The surface addressed here sets a mixed chemical problem. Much of it is greasy, with aromatic and branched side chains that reward close, water-excluding contact, but acidic groups and a lysine are scattered among them and make a misplaced charge or a buried polar group costly. A binder has to cover the first kind of surface without offending the second. The target was a bacterial dihydrofolate reductase, an enzyme of folate metabolism, and the binder was a nanobody. Both the structures and the outcomes described below were computed, not measured, and any of them may be mistaken.

Target sequence: MRKVIVNIAVSLDGYIAHEDGNIDWLSMVEVPGEDYGYATFYDTIDTVVMGRKTYEKLLSFGIPYPHSQKQSYIISKTLSGSKNQSIVFFNGDVKTLVTDLKQLDGKDIFIDGGAQLVQSLLKEKLIDNIVISTIPVLLGGGIRLFNGELPFQKLQLLRTKSFDSGLVQFHYTLV
Starting nanobody: QVQLQESGGGLVQAGGSLRLSCAASGNPFSGSISGWYRQAPGKEREFVAAILLFSPNLYADSVKGRFTISRDNAKNTVYLQMNSLKPEDTAVYYCASIFYGYWGQGTQVTVSS

Binder residues are numbered sequentially along the chain shown, not by an antibody scheme. In the starting model, the binder's I33 (CDR1) and I98 and F99 (CDR3) met the target's F61, and F99 also covered G21, N22 and K57. From CDR2, L52 and L58 lay against the target's I63, L53 against L26 and E30, and F54 against A9, Y36 and L167. Binder Y100 hydrogen-bonded to N22 and D24, and R71 formed a salt bridge with E30. This design was the first template; a variant replaced it only when it was predicted to bind better.

Trial 1 combined F29Y in CDR1 with F99L in CDR3. Variant F29Y + F99L, scored against the target, showed a predicted loss in affinity, and the template stood. F29 had no steady contact with the target, whereas F99 covered G21, N22, K57 and F61. The variant could not be placed reliably, so its new contacts are unknown. Leucine lacks the flat aromatic ring of phenylalanine, which may have mattered at 99, but the pair was not separated.

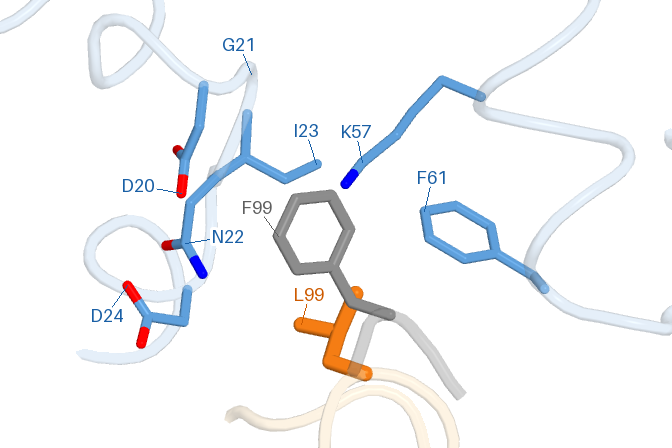
Close-up of F99L, with the old side chain in gray, the new one in orange and target residues including N22, K57 and F61 in blue. In every panel, a dashed line is a polar contact in that particular model; only those that persist from model to model count as bonds in the text.

Trial 2 paired G31Q in CDR1 with L53I in CDR2. In this binder, G31Q + L53I was predicted to reduce binding, so neither was kept. G31 had only grazed the target's D24, while L53 sat against L26 and E30. No trustworthy placement emerged for the variant. Glutamine is far bulkier than glycine and may have crowded the loop, though L53I could also have contributed.

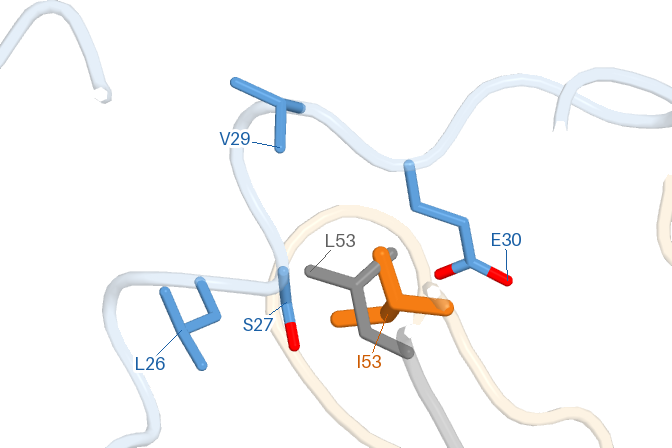
Close-up of L53I, with the target's L26, S27, V29 and E30.

Trial 3 made two CDR1 substitutions, F29L and S32A. Where F29L + S32A was made, this binder's predicted affinity was preserved, and the template was retained. L29 now touched the target's M28, and A32 rested on D24 and S27, which S32 had only skimmed. These modest nonpolar contacts probably added too little to change the balance.

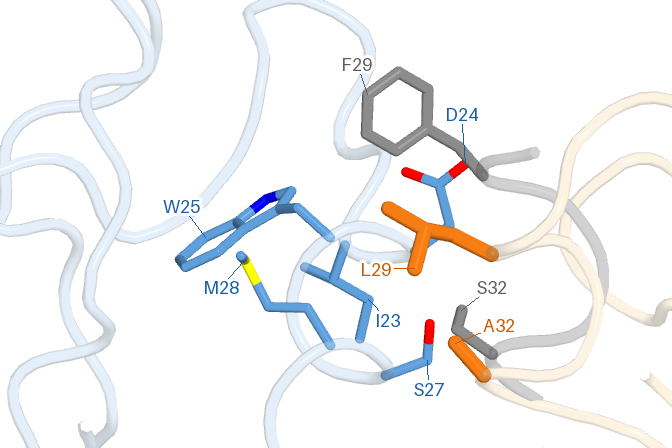
Close-up of S32A and F29L, with target residues including D24, S27 and M28.

Trial 4 tested F29L alone. Scoring F29L suggested unchanged binding to the target, and the template again stayed as it was. Neither F29 nor L29 held a steady contact in these models. A side chain that makes no lasting contact can plausibly be exchanged for another nonpolar one at little cost.

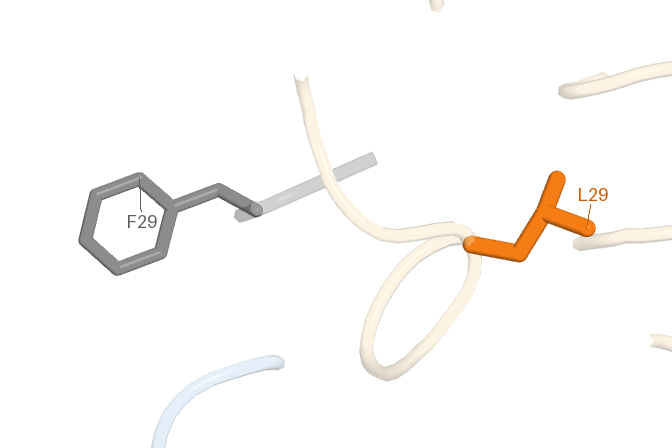
Close-up of F29L, with the old binder laid onto the new pose and no target residue close enough to be drawn.

Trial 5 changed two CDR2 leucines, L53I + L58I. This variant, scored against the target, showed no predicted change in affinity, and it was not carried forward. I53 kept L26 and E30 and added S27, while residue 58 moved its contact from I63 to P64. Binder N73 gained a hydrogen bond to E30, but L52 lost its contact with I63. Leucine and isoleucine are similar in size and greasiness, which may be why gains and losses roughly cancelled. The result also makes L53I a less likely cause of the loss in trial 2, without excluding it.

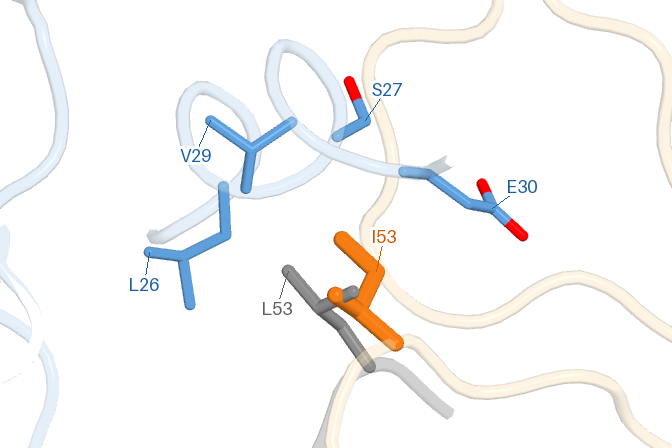
Close-up of L53I, with the target's L26, S27, V29 and E30.

Trial 6 placed S30D beside G31S in CDR1. In this binder, S30D + G31S was predicted to weaken binding, and the template was unchanged. Both original residues had lightly brushed the target's D24. The variant's position was too uncertain to yield contacts. Aspartate at 30 would bring a negative charge towards the negative D24, a likely source of repulsion, although the part played by S31 was not isolated.

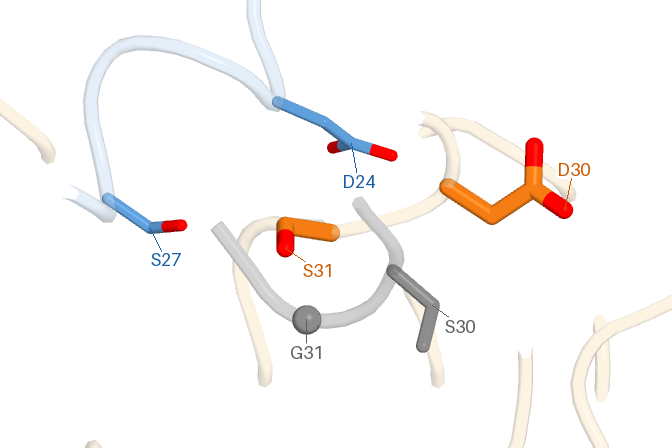
Close-up of G31S and S30D, with the variant laid onto the earlier design's pose near the target's D24 and S27.

Trial 7 joined F29Y to L52E in CDR2. Where F29Y + L52E was made, this binder's predicted affinity slipped, and both substitutions were dropped. L52 had been lying against the target's I63, while F29 had no settled partner. No dependable contacts could be read for the variant. A charged glutamate is poorly suited to a greasy isoleucine, which may explain the loss, but F29Y was present as well.

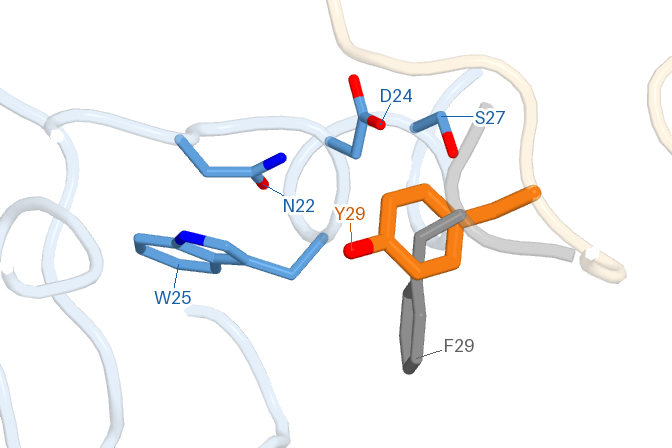
Close-up of F29Y, with the variant laid onto the earlier design's pose near the target's N22, D24, W25 and S27.

Trial 8 combined G31R with F99N. Scoring G31R + F99N suggested poorer binding to the target, and the template remained. An arginine at 31 might have been expected to attract D24, but the variant had no reliable placement in which to see such a contact. At 99, asparagine replaced a large aromatic side chain with a small polar one, probably giving up contact with F61 and its neighbors. The two effects cannot be told apart.

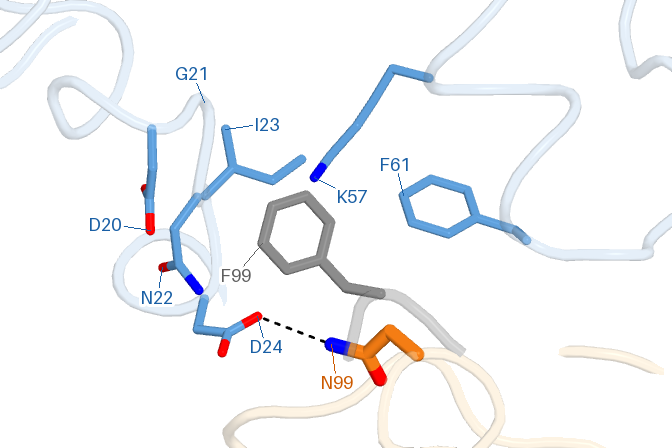
Close-up of F99N, with target residues including G21, N22, K57 and F61.

Trial 9 brought together S55M in CDR2 and I98L in CDR3. Variant S55M + I98L, scored against the target, showed a predicted gain in affinity and became the new template, with both substitutions carried forward. S55 had barely met the target's Y38, whereas M55 lay against Y38 and P66. L98 kept the contact with F61 that I98 had made, and N73 gained a hydrogen bond to E30. The longer, greasy methionine offers a plausible reason for the gain, but I98L may have shared in it.

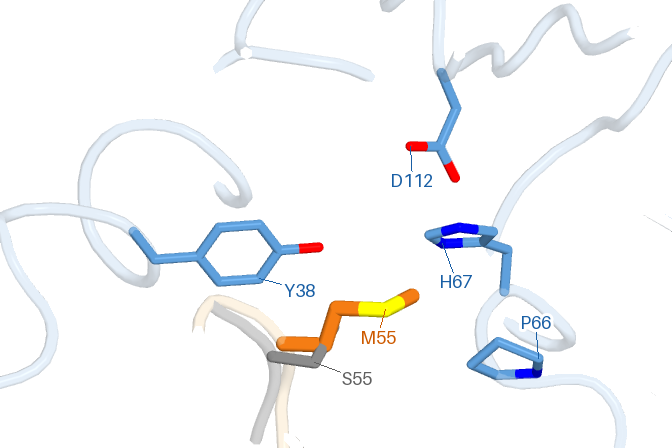
Close-up of S55M, with the target's Y38, P66, H67 and D112.

Trial 10 made the single substitution L53D. In this binder, L53D was predicted to reduce binding severely, and the template was kept. L53 had been in contact with the target's L26 and E30. The aspartate variant could not be positioned with confidence. Since the substitution stood alone, the predicted loss belongs to it: a negative charge probably fits badly beside a greasy leucine and an acidic glutamate.

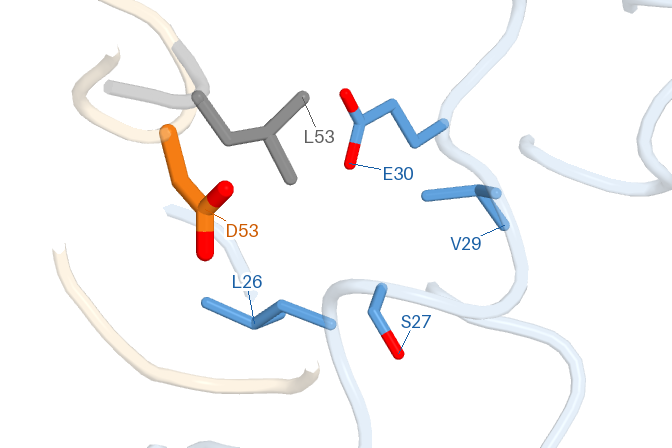
Close-up of L53D, with the target's L26, S27, V29 and E30.

Trial 11 tested Y100F, which removes one hydroxyl from CDR3. Where Y100F was made, this binder's affinity was predicted to be preserved, and Y100 stayed in the template. Y100 had hydrogen-bonded to the target's N22 and D24 and packed against D24. F100 lost the hydrogen bonds but lay against both residues. The aromatic ring therefore seems to have supplied most of what was needed here.

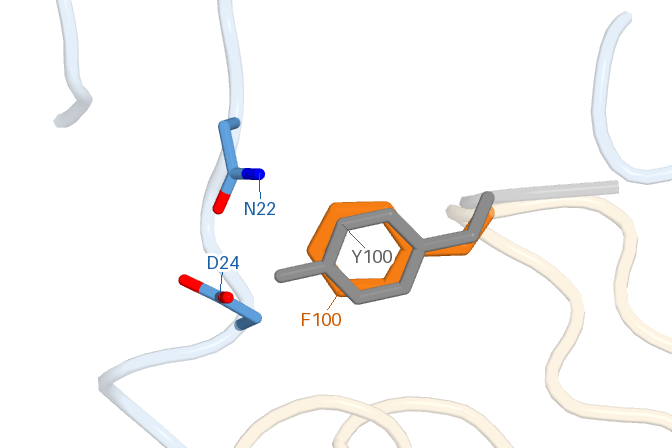
Close-up of Y100F, with the target's N22 and D24.

Trial 12 changed two CDR1 positions, G31V + I33M. Scoring this pair suggested better binding to the target, and both substitutions entered the template. M33 kept F61 and also reached I23, probably because methionine is longer and more flexible than isoleucine. V31 had no steady contact of its own, so any benefit from it would have been indirect. Nearby, S32 now packed on D24, and L53 on I23 and S27. The trial did not divide the gain between the two substitutions.

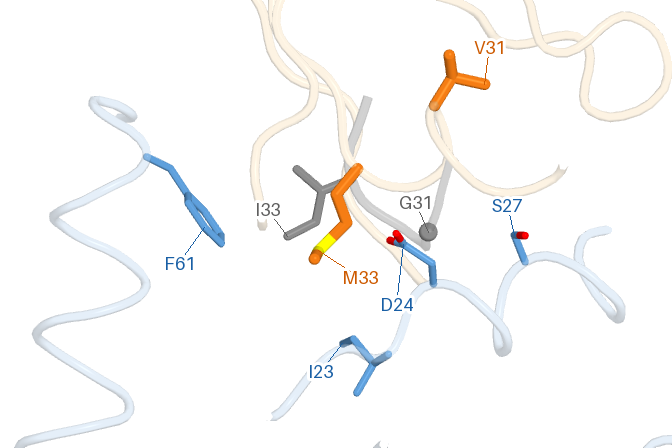
Close-up of I33M and G31V, with the target's I23, D24, S27 and F61.

Trial 13 altered neighboring CDR3 residues, L98I + F99L. This variant, scored against the target, showed a predicted loss in affinity, and the template did not change. I98 still met F61. F99 had covered D20, G21, N22 and K57, with its backbone hydrogen-bonded to K57; L99 turned instead to I23, D24 and F61. M33 and L53 both lost I23, though L53 and R71 gained packing on E30. Losing the aromatic ring at 99 is a plausible reason, with L98I a possible contributor.

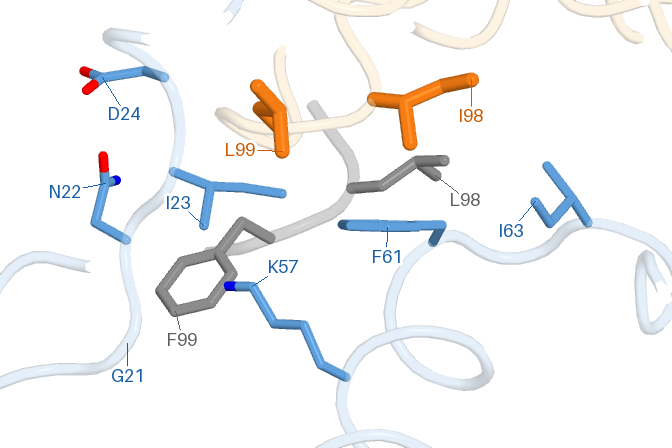
Close-up of F99L and L98I, with target residues including N22, I23, K57 and F61.

Trial 14 combined F29Y with L98V. In this binder, F29Y + L98V was predicted to cut binding sharply, and neither was kept. Y29 still packed on the target's D24, as F29 had in this template, and V98 still touched F61. Around them, M33 and L53 lost I23, while L53 gained E30. Valine is smaller than leucine and may have filled the space by F61 less well, but these contacts do not fully explain so large a predicted loss.

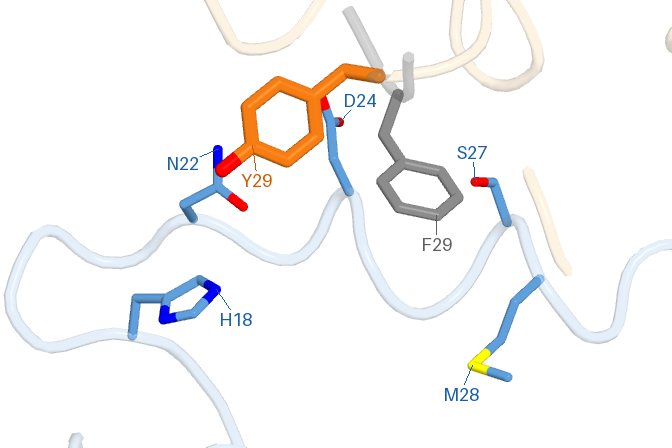
Close-up of F29Y, with target residues including N22, D24, S27 and M28.

Trial 15 paired S32P with F99G. Where S32P + F99G was made, this binder's predicted affinity slipped, and the template held. S32 had packed on and hydrogen-bonded to the target's D24; P32 only grazed D24 and S27. G99 kept no more than a light touch on K57 and F61. Glycine has no side chain to replace the lost aromatic surface, a likely part of the cause, though S32P cannot be cleared.

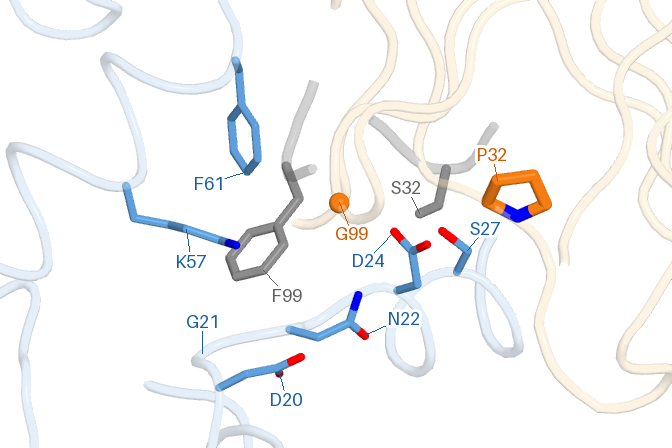
Close-up of F99G and S32P, with target residues including N22, D24, K57 and F61.

Trial 16 tested F99Y on its own. Scoring F99Y suggested poorer binding to the target, so F99 was retained. Y99 kept G21, N22 and K57, added F61, and hydrogen-bonded through its side chain to the backbone of D20, G21 and N22. However, the backbone hydrogen bond to K57 disappeared, as did those from N73 to E30 and from Y100 to D20. The added polar hydroxyl probably cost more than its new bonds returned.

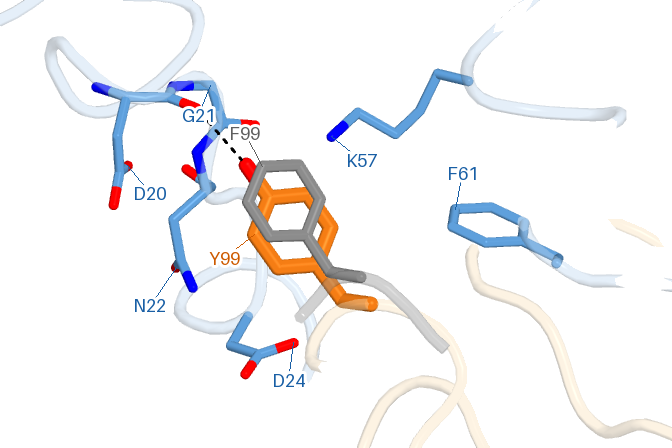
Close-up of F99Y, with target residues including D20, G21, N22, K57 and F61.

Trial 17 made the single substitution S32A. Variant S32A, scored against the target, showed a predicted gain in affinity and replaced the template. A32 still packed on D24 but lost the serine's hydrogen bond to it, and Y100 lost one to N22. F29 gained contact with W25. Contacts alone do not settle why the variant was favored; perhaps the nonpolar alanine was cheaper to bury than a hydroxyl.

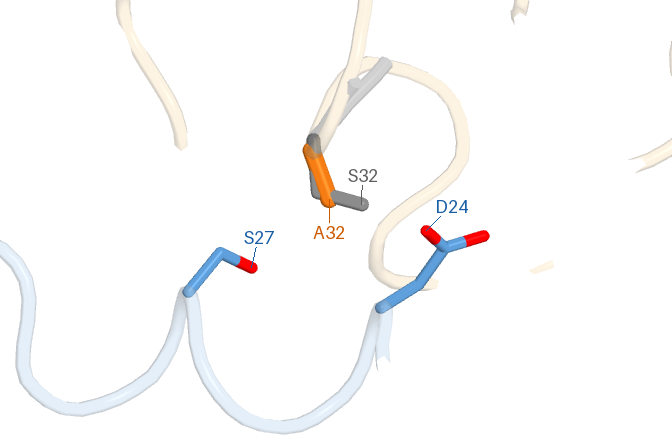
Close-up of S32A, with the target's D24 and S27.

The best design overall was therefore the one carrying G31V, S32A, I33M, S55M and I98L. It was predicted to bind far better than the starting nanobody, with moderate confidence in its modelled interface.

Final nanobody: QVQLQESGGGLVQAGGSLRLSCAASGNPFSVAMSGWYRQAPGKEREFVAAILLFMPNLYADSVKGRFTISRDNAKNTVYLQMNSLKPEDTAVYYCASLFYGYWGQGTQVTVSS

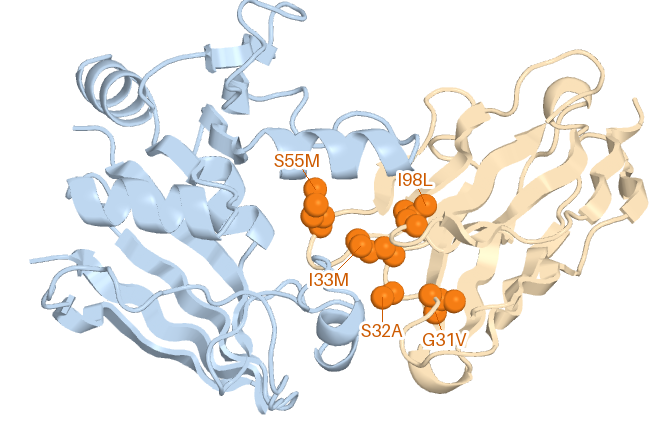
The whole final complex, with the target in pale blue, the binder in pale orange and the side chains that differ from the start as orange spheres.

Taken together, the predictions favored a binder that meets this site with a largely nonpolar surface. Position 99 was the most consistent: phenylalanine was preferred, and every variant there was predicted to be worse. Only tyrosine was tested alone, so the case against leucine, asparagine and glycine is less direct. Beside it, the predictions favored a greasy residue at 98 against F61, with leucine in the best design, and an aromatic ring at 100, where the hydroxyl appeared dispensable.

In CDR2, position 53 called for a nonpolar side chain facing L26 and its neighbors. Leucine served well, isoleucine was tolerated in one pairing, and aspartate was strongly disfavored. L52 and L58 supplied greasy contact with I63; glutamate at 52 coincided with a loss, while isoleucine at 58 was tolerated alongside L53I. Methionine at 55, reaching Y38 and P66, was favored together with I98L.

In CDR1, methionine at 33 was favored for its reach to I23 and F61, though it arrived with G31V. Alanine at 32 was favored in the later template but made no difference in the earlier one alongside F29L. Position 29 accepted leucine, whereas tyrosine appeared only in losing combinations and remains suspect, not condemned. R71 and N73, which engaged E30, were never varied and are best left in place.

What the predictions advised against was chiefly negative charge near D24 or E30, and polar or undersized replacements for the aromatic residue at 99. They also suggested that an added hydrogen bond is no guarantee of improvement: F99Y gained several and was predicted to bind less well, while S32A gave one up and was predicted to bind better.